The target is a DRBM domain-containing protein from the fungus Armillaria, and the sequence used here may be just one domain of it.

Target sequence: MPSNRGTVELNNYLQSKGMLASLSWIESISGPRYGPTWTCICKIDGQVRGIGTGAQKHVARDVAASQALNTLIERHQ

The site is a patch of β-strands, together with nearby loops and one side of a helix. The binder is a nanobody, which meets it with its three CDR loops and part of its framework. Residues are numbered sequentially along each chain, not by an antibody scheme.

Starting binder: QVQLVESGGGLVQVGGSLRLSCVVSGSTFSGQLIGWYRQAPGKRREMVADIFTPSIIFYAGSVKGRFTISRDNAKKTSYLQMNNVKPEDTGVYYCRLLARRQYWGQGTQVTVSS

Computed backbone of the complex, before any changes:
């Protein structure tokens, strides 16, 4: 089943790896004022690992975090 | 199959210019982050530049003002214009596509000589 708690899962993963301090966020809002779009960008260890968009900031953050987690669990360090 | 193919690397003199290209196939390109990383011998791969849209671009501090990243969505291609190159810019340059997964090219060598 797909996860809808991407930010929580990413934070837990990074904490378990001692990497939580390497996490940073860049967030912006754009588009028409009646229906703006949030863009959330997740950087880990200086690398962009996830980008999410959505009508609500937390939705965009969760999308970005899930993408980031996927790139971390699929690679060898 | 997603493929990223870098080209344009080679030998360049200090203070010179070089343009790298990365062509993406087998994936959507628009709406996805594309970027450039580099690795010198014995060092970690480091971010050089990332572009999401013309208004969302990231540069490493060491290249800001000298390098310019761009993209052509119709050609599924990213470019890295390297100006005023320095010896510390020597390394293998990789493009990276951040899609559902991250994808890497095989790299192109850039060697800065005096």
């Amino acid at each position: 089943m797909p996860s809808n708690r991407g930010t929580v899962e990413l934070n837990n993963y990074l904490q378990s790896k001692g990497m939580l301090a390497s996490l940073s966020w860049i967030e912006s809002i754009s588009g028409p004022r009646y229906g703006p779009t949030w863009t959330c960008i997740c950087k880990i260890d200086g690398q962009v690992r996830g980008i999410g968009t959505g009508a609500q900031k937390h939705v965009a953050r969760d999308v970005a975090a899930s993408q980031a987690l996927n790139t971390l669990i699929e690679r060898h360090q | 199959q997603v493929q990223l193919v870098e080209s344009g690397g080679g030998l360049v003199q200090v203070g010179g210019s070089l343009r790298l290209s990365c062509v993406v196939s087998g994936s959507t390109f628009s709406g996805q982050l594309i970027g450039w990383y580099r690795q010198a011998p014995g060092k970690r791969r480091e971010m050089v530049a990332d572009i999401f849209t013309p208004s969302i671009i990231f540069y490493a501090g060491s290249v800001k003002g000298r390098f310019t990243i761009s993209r052509d969505n119709a050609k599924k291609t990213s470019y890295l214009q390297m100006n005023n190159v320095k010896p510390e810019d020597t390394g293998v340059y990789y493009c990276r596509l951040l899609a559902r997964r991250q994808y890497w090219g095989q790299g192109t060598q850039v060697t800065v000589s005096s």

All structures and binding outcomes here are computed predictions, and none is measured. Each round mutates the best design so far, called the reference, and is compared with it.

Round 1 makes p.Leu98Thr in CDR3, where the leucine rests against target strand residues Val48, Arg49 and Gly50 and helix residue Gln67. Introducing it sharply decreases predicted affinity. The variant cannot be placed reliably on the target, but threonine is probably too short and polar to replace leucine.

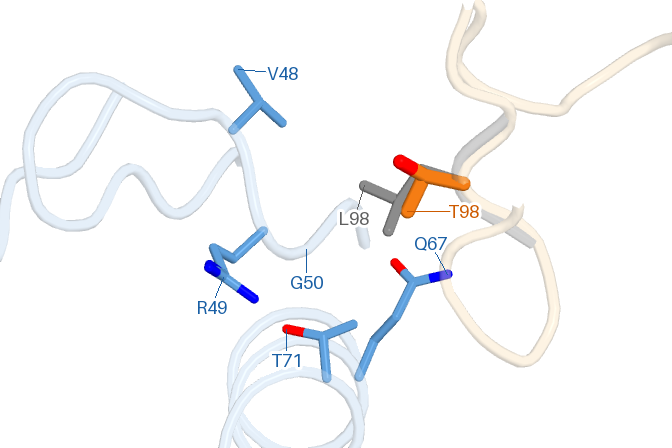
Binder p.Leu98Thr is laid onto the reference pose, with the old side chain gray, the new one orange, and target Val48, Arg49, Gly50 and Gln67 blue. Only one of the repeated predictions is pictured each time, with dashes for its possible hydrogen bonds; the text goes by what most predictions agree on, which may be fewer bonds.

Round 2 replaces the same leucine with its isomer, p.Leu98Ile. The predicted verdict is a greatly impaired binder. Isoleucine keeps target Arg49 and Gln67 but loses Val48 and Gly50. Since size and hydrophobicity hardly change, the likely problem is shape: isoleucine branches at the β-carbon, closer to the backbone.

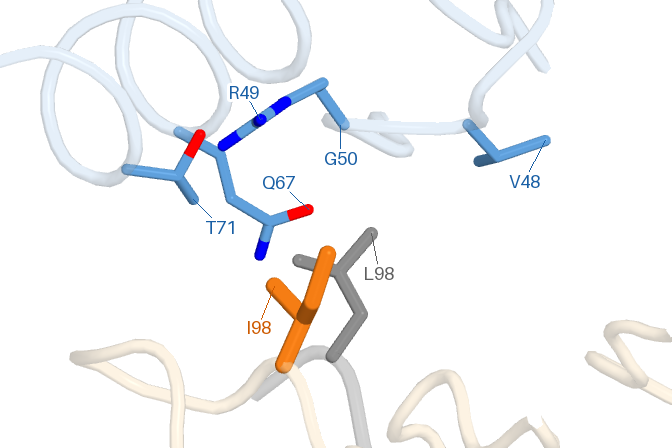
Binder p.Leu98Ile is shown with target Val48, Arg49, Gly50 and Gln67.

Round 3 combines p.Arg96Ile/p.Ala99Trp in CDR3. Binder Arg96 hydrogen-bonds to the backbone of target Val48, and the backbone of binder Ala99 bonds to target Gln67. Affinity is estimated to be far lower than that of the reference. No dependable pose emerges. Isoleucine cannot make arginine's bond and tryptophan may crowd the helix, but their effects cannot be separated.

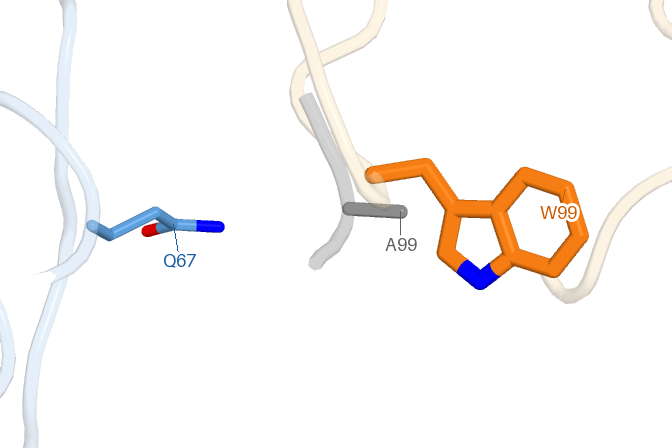
Binder p.Ala99Trp is shown beside target Gln67.

Round 4 makes p.Gln102Leu, replacing a CDR3 glutamine that hydrogen-bonds to target Gln47. The mutation increases predicted affinity and is carried forward. Leucine lies against target Arg49 and Thr71, while binder Arg96 now sits near the like-charged target Arg49. Nonpolar contact with the carbon-rich parts of arginine and threonine seems to outweigh both that proximity and the lost bond.

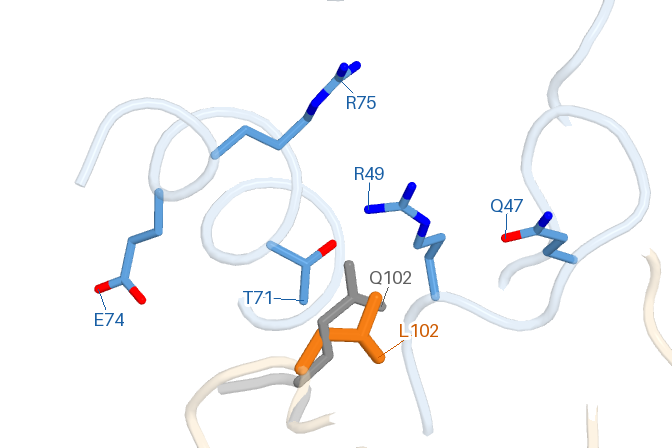
Binder p.Gln102Leu is shown with target Gln47, Arg49 and Thr71.

Round 5 makes p.Phe58Ala in CDR2, where the ring covers target Ile26, Ile41 and Val48. The computed verdict is an impaired binder. Alanine only grazes target Ile26. Binder Tyr37 gains a hydrogen bond to the backbone of target Val48, and binder Asp50 gains contact with that valine as Leu98 loses it. A methyl group probably leaves too much of this hydrophobic patch uncovered.

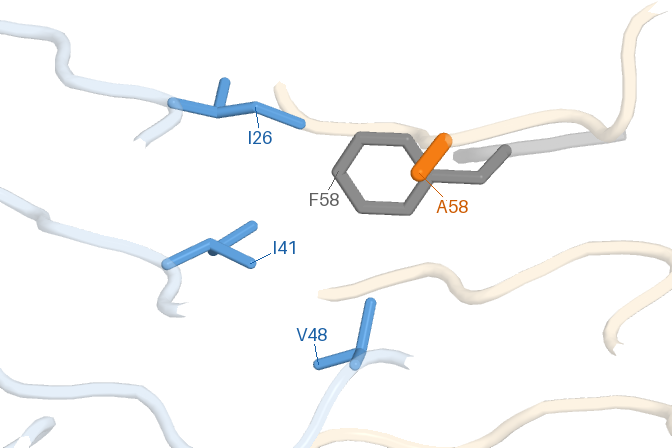
Binder p.Phe58Ala is shown with target Ile26, Ile41 and Val48.

Round 6 makes p.Leu98Val, shortening the side chain that spans the target's strand and helix. Estimated affinity is far below that of the reference. Valine retains only target Gln67, and binder Ala99 loses its backbone bond to that residue. A short, β-branched side chain apparently cannot reach the strand.

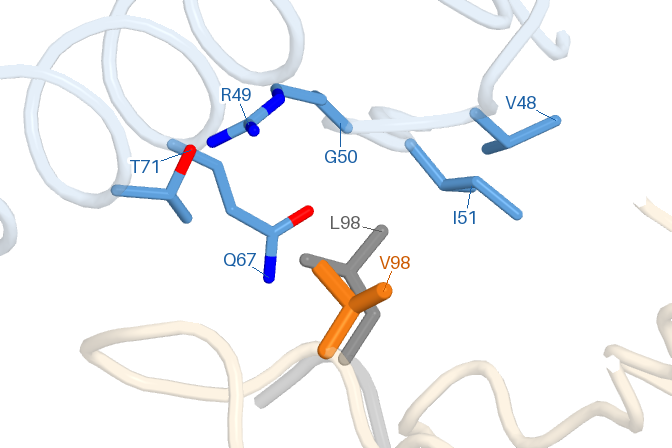
Binder p.Leu98Val is shown with target Val48, Arg49, Gly50 and Gln67.

Round 7 makes p.Leu33Phe in CDR1, where leucine contacts target Val48 and Ile51. Introducing the ring increases predicted affinity, and this variant becomes the reference. Phenylalanine keeps both contacts and adds target Ile41, although binder Phe52 loses contact with target Thr53. The larger side chain probably covers the hydrophobic face of the strands more fully.

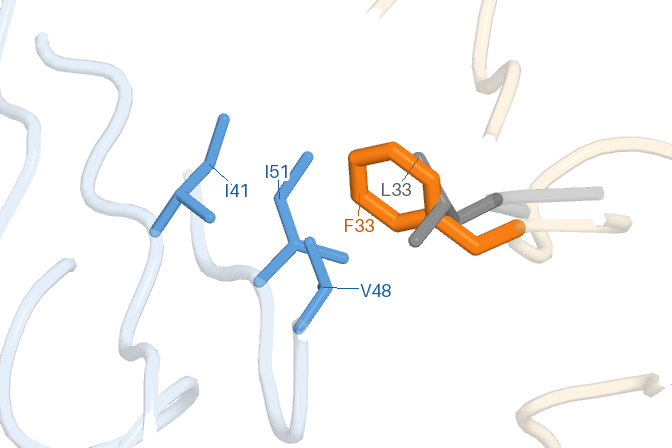
Binder p.Leu33Phe is shown with target Ile41, Val48 and Ile51.

Round 8 makes p.Leu102Arg, at the leucine lying against target Arg49 and Thr71. The prediction is a severely impaired binder. There is no trustworthy pose to inspect, but a positive charge beside target Arg49 would plausibly be repelled.

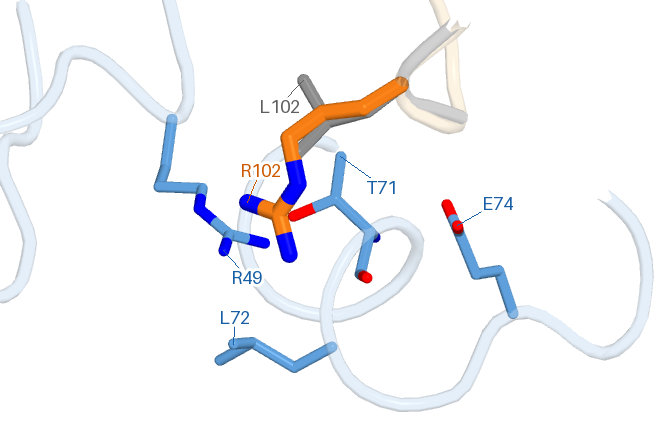
Binder p.Leu102Arg is laid onto the reference pose near target Arg49, Thr71 and Glu74.

Round 9 makes p.Arg101Tyr in CDR3, where arginine leans on target Glu74. Affinity is estimated to be close to that of the reference, and the mutation is not kept. Tyrosine contacts target His76 instead, perhaps trading one peripheral contact for another of similar worth.

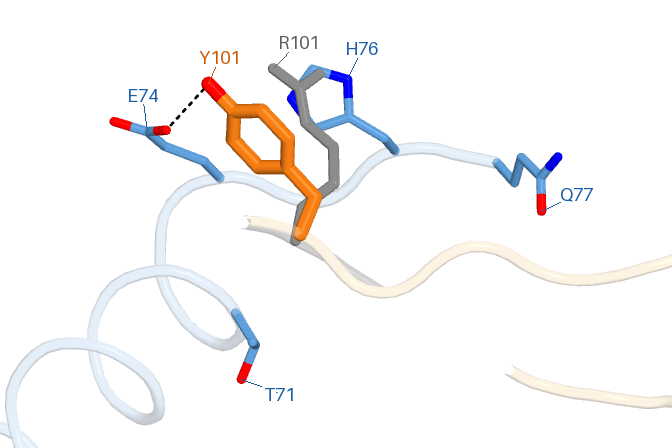
Binder p.Arg101Tyr is shown with target Glu74 and His76.

Round 10 makes p.Ile56Glu in CDR2, where isoleucine brushes target Thr39 and Ile41. The mutation decreases predicted affinity. Glutamate makes only glancing contact with target Ser28 and Ile41. A charge at the edge of a nonpolar patch may cost more than is recovered by a new salt bridge between binder Arg101 and target Glu74.

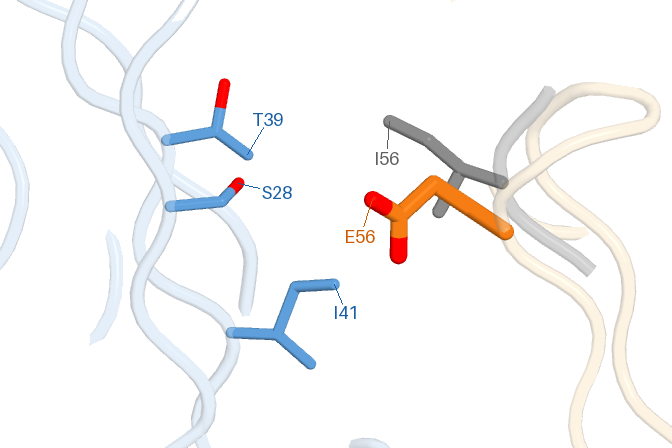
Binder p.Ile56Glu is shown with target Ser28, Thr39 and Ile41.

Round 11 combines p.Leu98Phe/p.Arg100Gln in CDR3. The leucine currently contacts target Val48, Arg49 and Gln67, while the arginine skims target Asn70 and Thr71. The modelled verdict is a much poorer binder. Its placement is uncertain. The ring may be too bulky, though this pair alone cannot assign the blame.

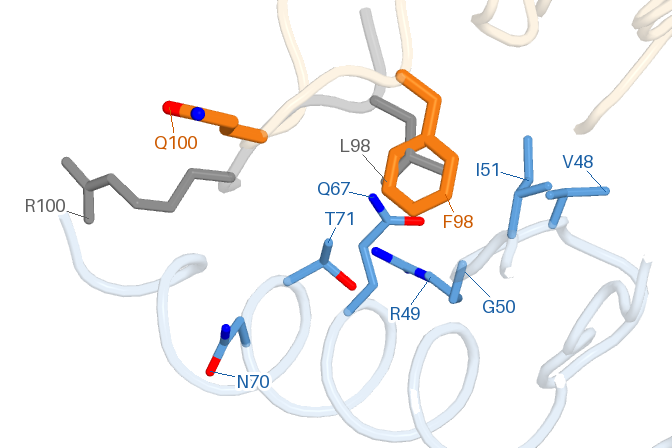
Binder p.Leu98Phe/p.Arg100Gln is shown with target Val48, Arg49, Gln67, Asn70 and Thr71.

Round 12 combines p.Ile56Met/p.Leu98Thr, changing the light contact with target Thr39 and Ile41 along with the leucine between strand and helix. Estimated affinity falls far below that of the reference, and no reliable pose is found. The threonine was enough for such a loss in round 1, so little can be learned about the methionine.

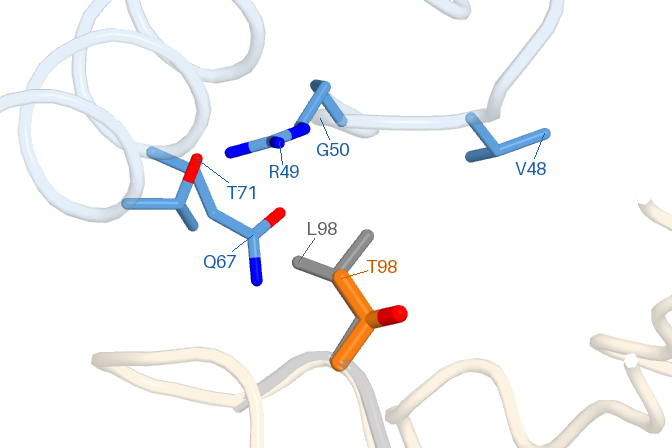
Binder p.Leu98Thr is laid onto the reference pose near target Val48, Arg49 and Gln67.

Round 13 makes p.Asp50Pro in CDR2, where aspartate only just reaches target Val48. Introducing proline greatly decreases predicted affinity. The variant has no convincing pose, and so slight a contact does not explain the loss. Proline restricts the backbone and removes an amide hydrogen, which may distort the nanobody itself.

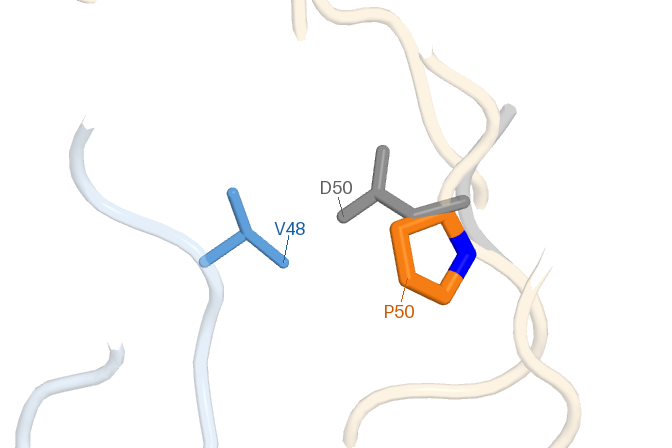
Binder p.Asp50Pro is laid onto the reference pose beside target Val48.

Round 14 makes p.Leu98Phe alone, at the contact with target Val48, Arg49 and Gln67. The predicted verdict is a badly impaired binder, with no well-defined placement. The ring therefore suffices for a loss like that of round 11, probably because it does not fit the space leucine occupies.

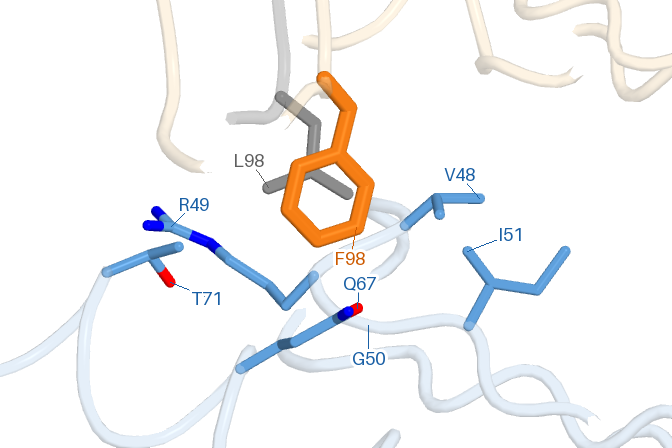
Binder p.Leu98Phe is shown with target Val48, Arg49, Gly50 and Gln67.

Round 15 makes p.Phe52Ile in CDR2, where the ring sits on target Ile51. Affinity is estimated to be about that of the reference, so phenylalanine stays. Isoleucine contacts the same target residue, suggesting that nonpolar bulk serves here with or without a ring.

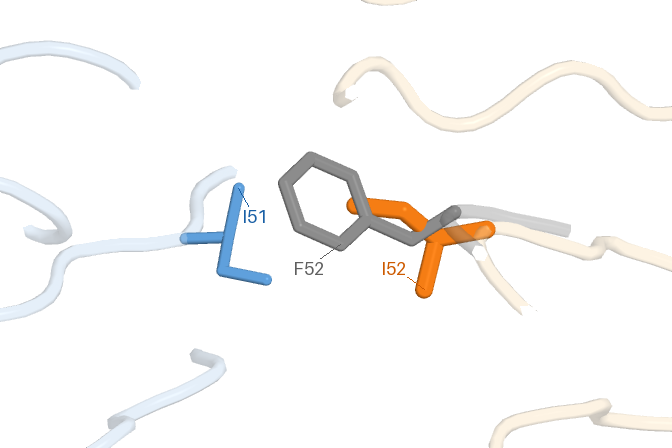
Binder p.Phe52Ile is shown beside target Ile51.

Round 16 makes p.Leu102Lys, again at the contact with target Arg49 and Thr71. The mutation strongly decreases predicted affinity and leaves the pose unresolved. Lysine and arginine fare alike, supporting the inference that positive charge at this position conflicts with target Arg49.

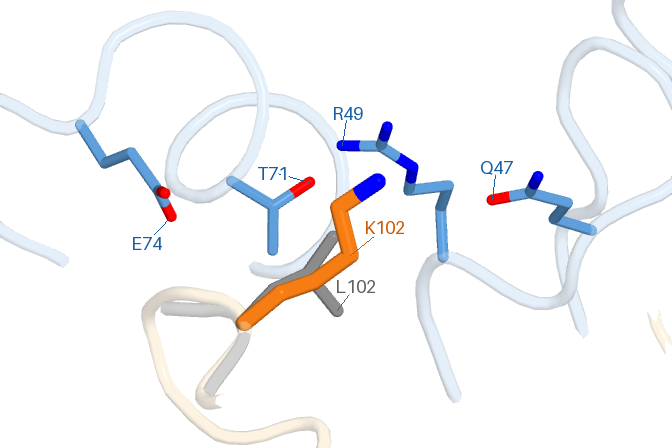
Binder p.Leu102Lys is laid onto the reference pose near target Gln47, Arg49 and Thr71.

Round 17 combines p.Phe58Val/p.Arg100Ala. The phenylalanine contacts target Ile26, Ile41, Lys43 and Val48, and the arginine lightly touches target Asn70 and Thr71. Affinity is estimated to be higher than that of the reference, and both mutations are kept. Valine holds on to target Ile26 and Val48, while alanine grazes target Asn70 and Glu74.

Elsewhere, binder Tyr37 gains a hydrogen bond to the backbone of target Val48, binder Asp50 settles against that valine, and the backbone of binder Arg45 bonds to target Gln47. Binder Ala99 loses its bond to target Gln67. The Tyr37 and Asp50 contacts also appear with p.Phe58Ala, so they do not guarantee improvement. Valine may let the framework approach while preserving packing that alanine cannot, but neither mutation can be credited alone.

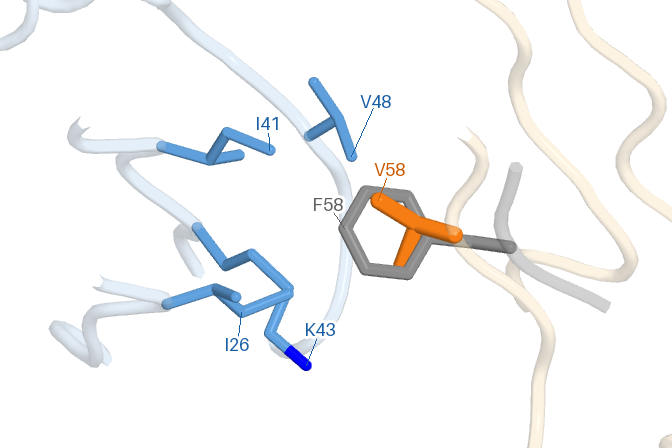
Binder p.Phe58Val is shown with target Ile26, Ile41, Lys43 and Val48.

The best design overall carries p.Leu33Phe/p.Phe58Val/p.Arg100Ala/p.Gln102Leu. It is predicted to bind far better than the starting nanobody, and its interface is modelled with confidence.

Final binder: QVQLVESGGGLVQVGGSLRLSCVVSGSTFSGQFIGWYRQAPGKRREMVADIFTPSIIVYAGSVKGRFTISRDNAKKTSYLQMNNVKPEDTGVYYCRLLAARLYWGQGTQVTVSS

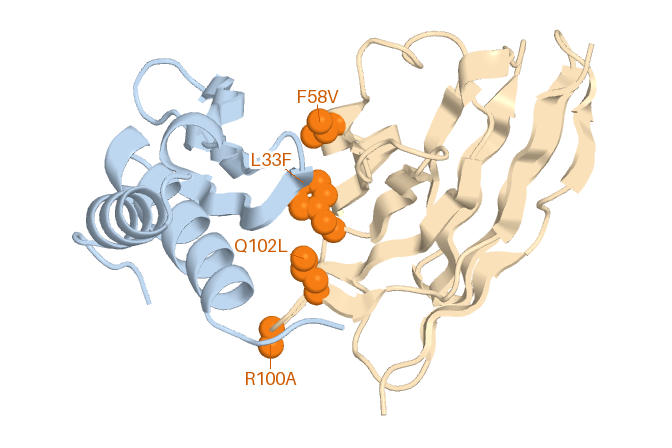
The whole final complex is shown with the target pale blue, the binder pale orange, and side chains that differ from the start as orange spheres.

For this target, the predictions favor nonpolar side chains fitted to the exposed strands and the neighboring helix. Binder position 98, against target Val48, Arg49 and Gln67, prefers leucine to every alternative tried. Binder position 102 favors leucine against target Arg49 and Thr71, and position 33 favors phenylalanine over target Ile41, Val48 and Ile51. In the binder's CDR2, position 52 accepts phenylalanine or isoleucine, and position 58 does well with valine when paired with Ala100. Around this core, binder Tyr37 and Arg96 hydrogen-bond to the backbone of target Val48, the backbone of binder Arg45 bonds to target Gln47, and binder Arg44 forms a salt bridge with target Asp45.

In the binder, the predictions argue against β-branched residues or phenylalanine at 98, positive charge at 102, glutamate at 56, alanine at 58, proline at 50, and the pairing of isoleucine at 96 with tryptophan at 99.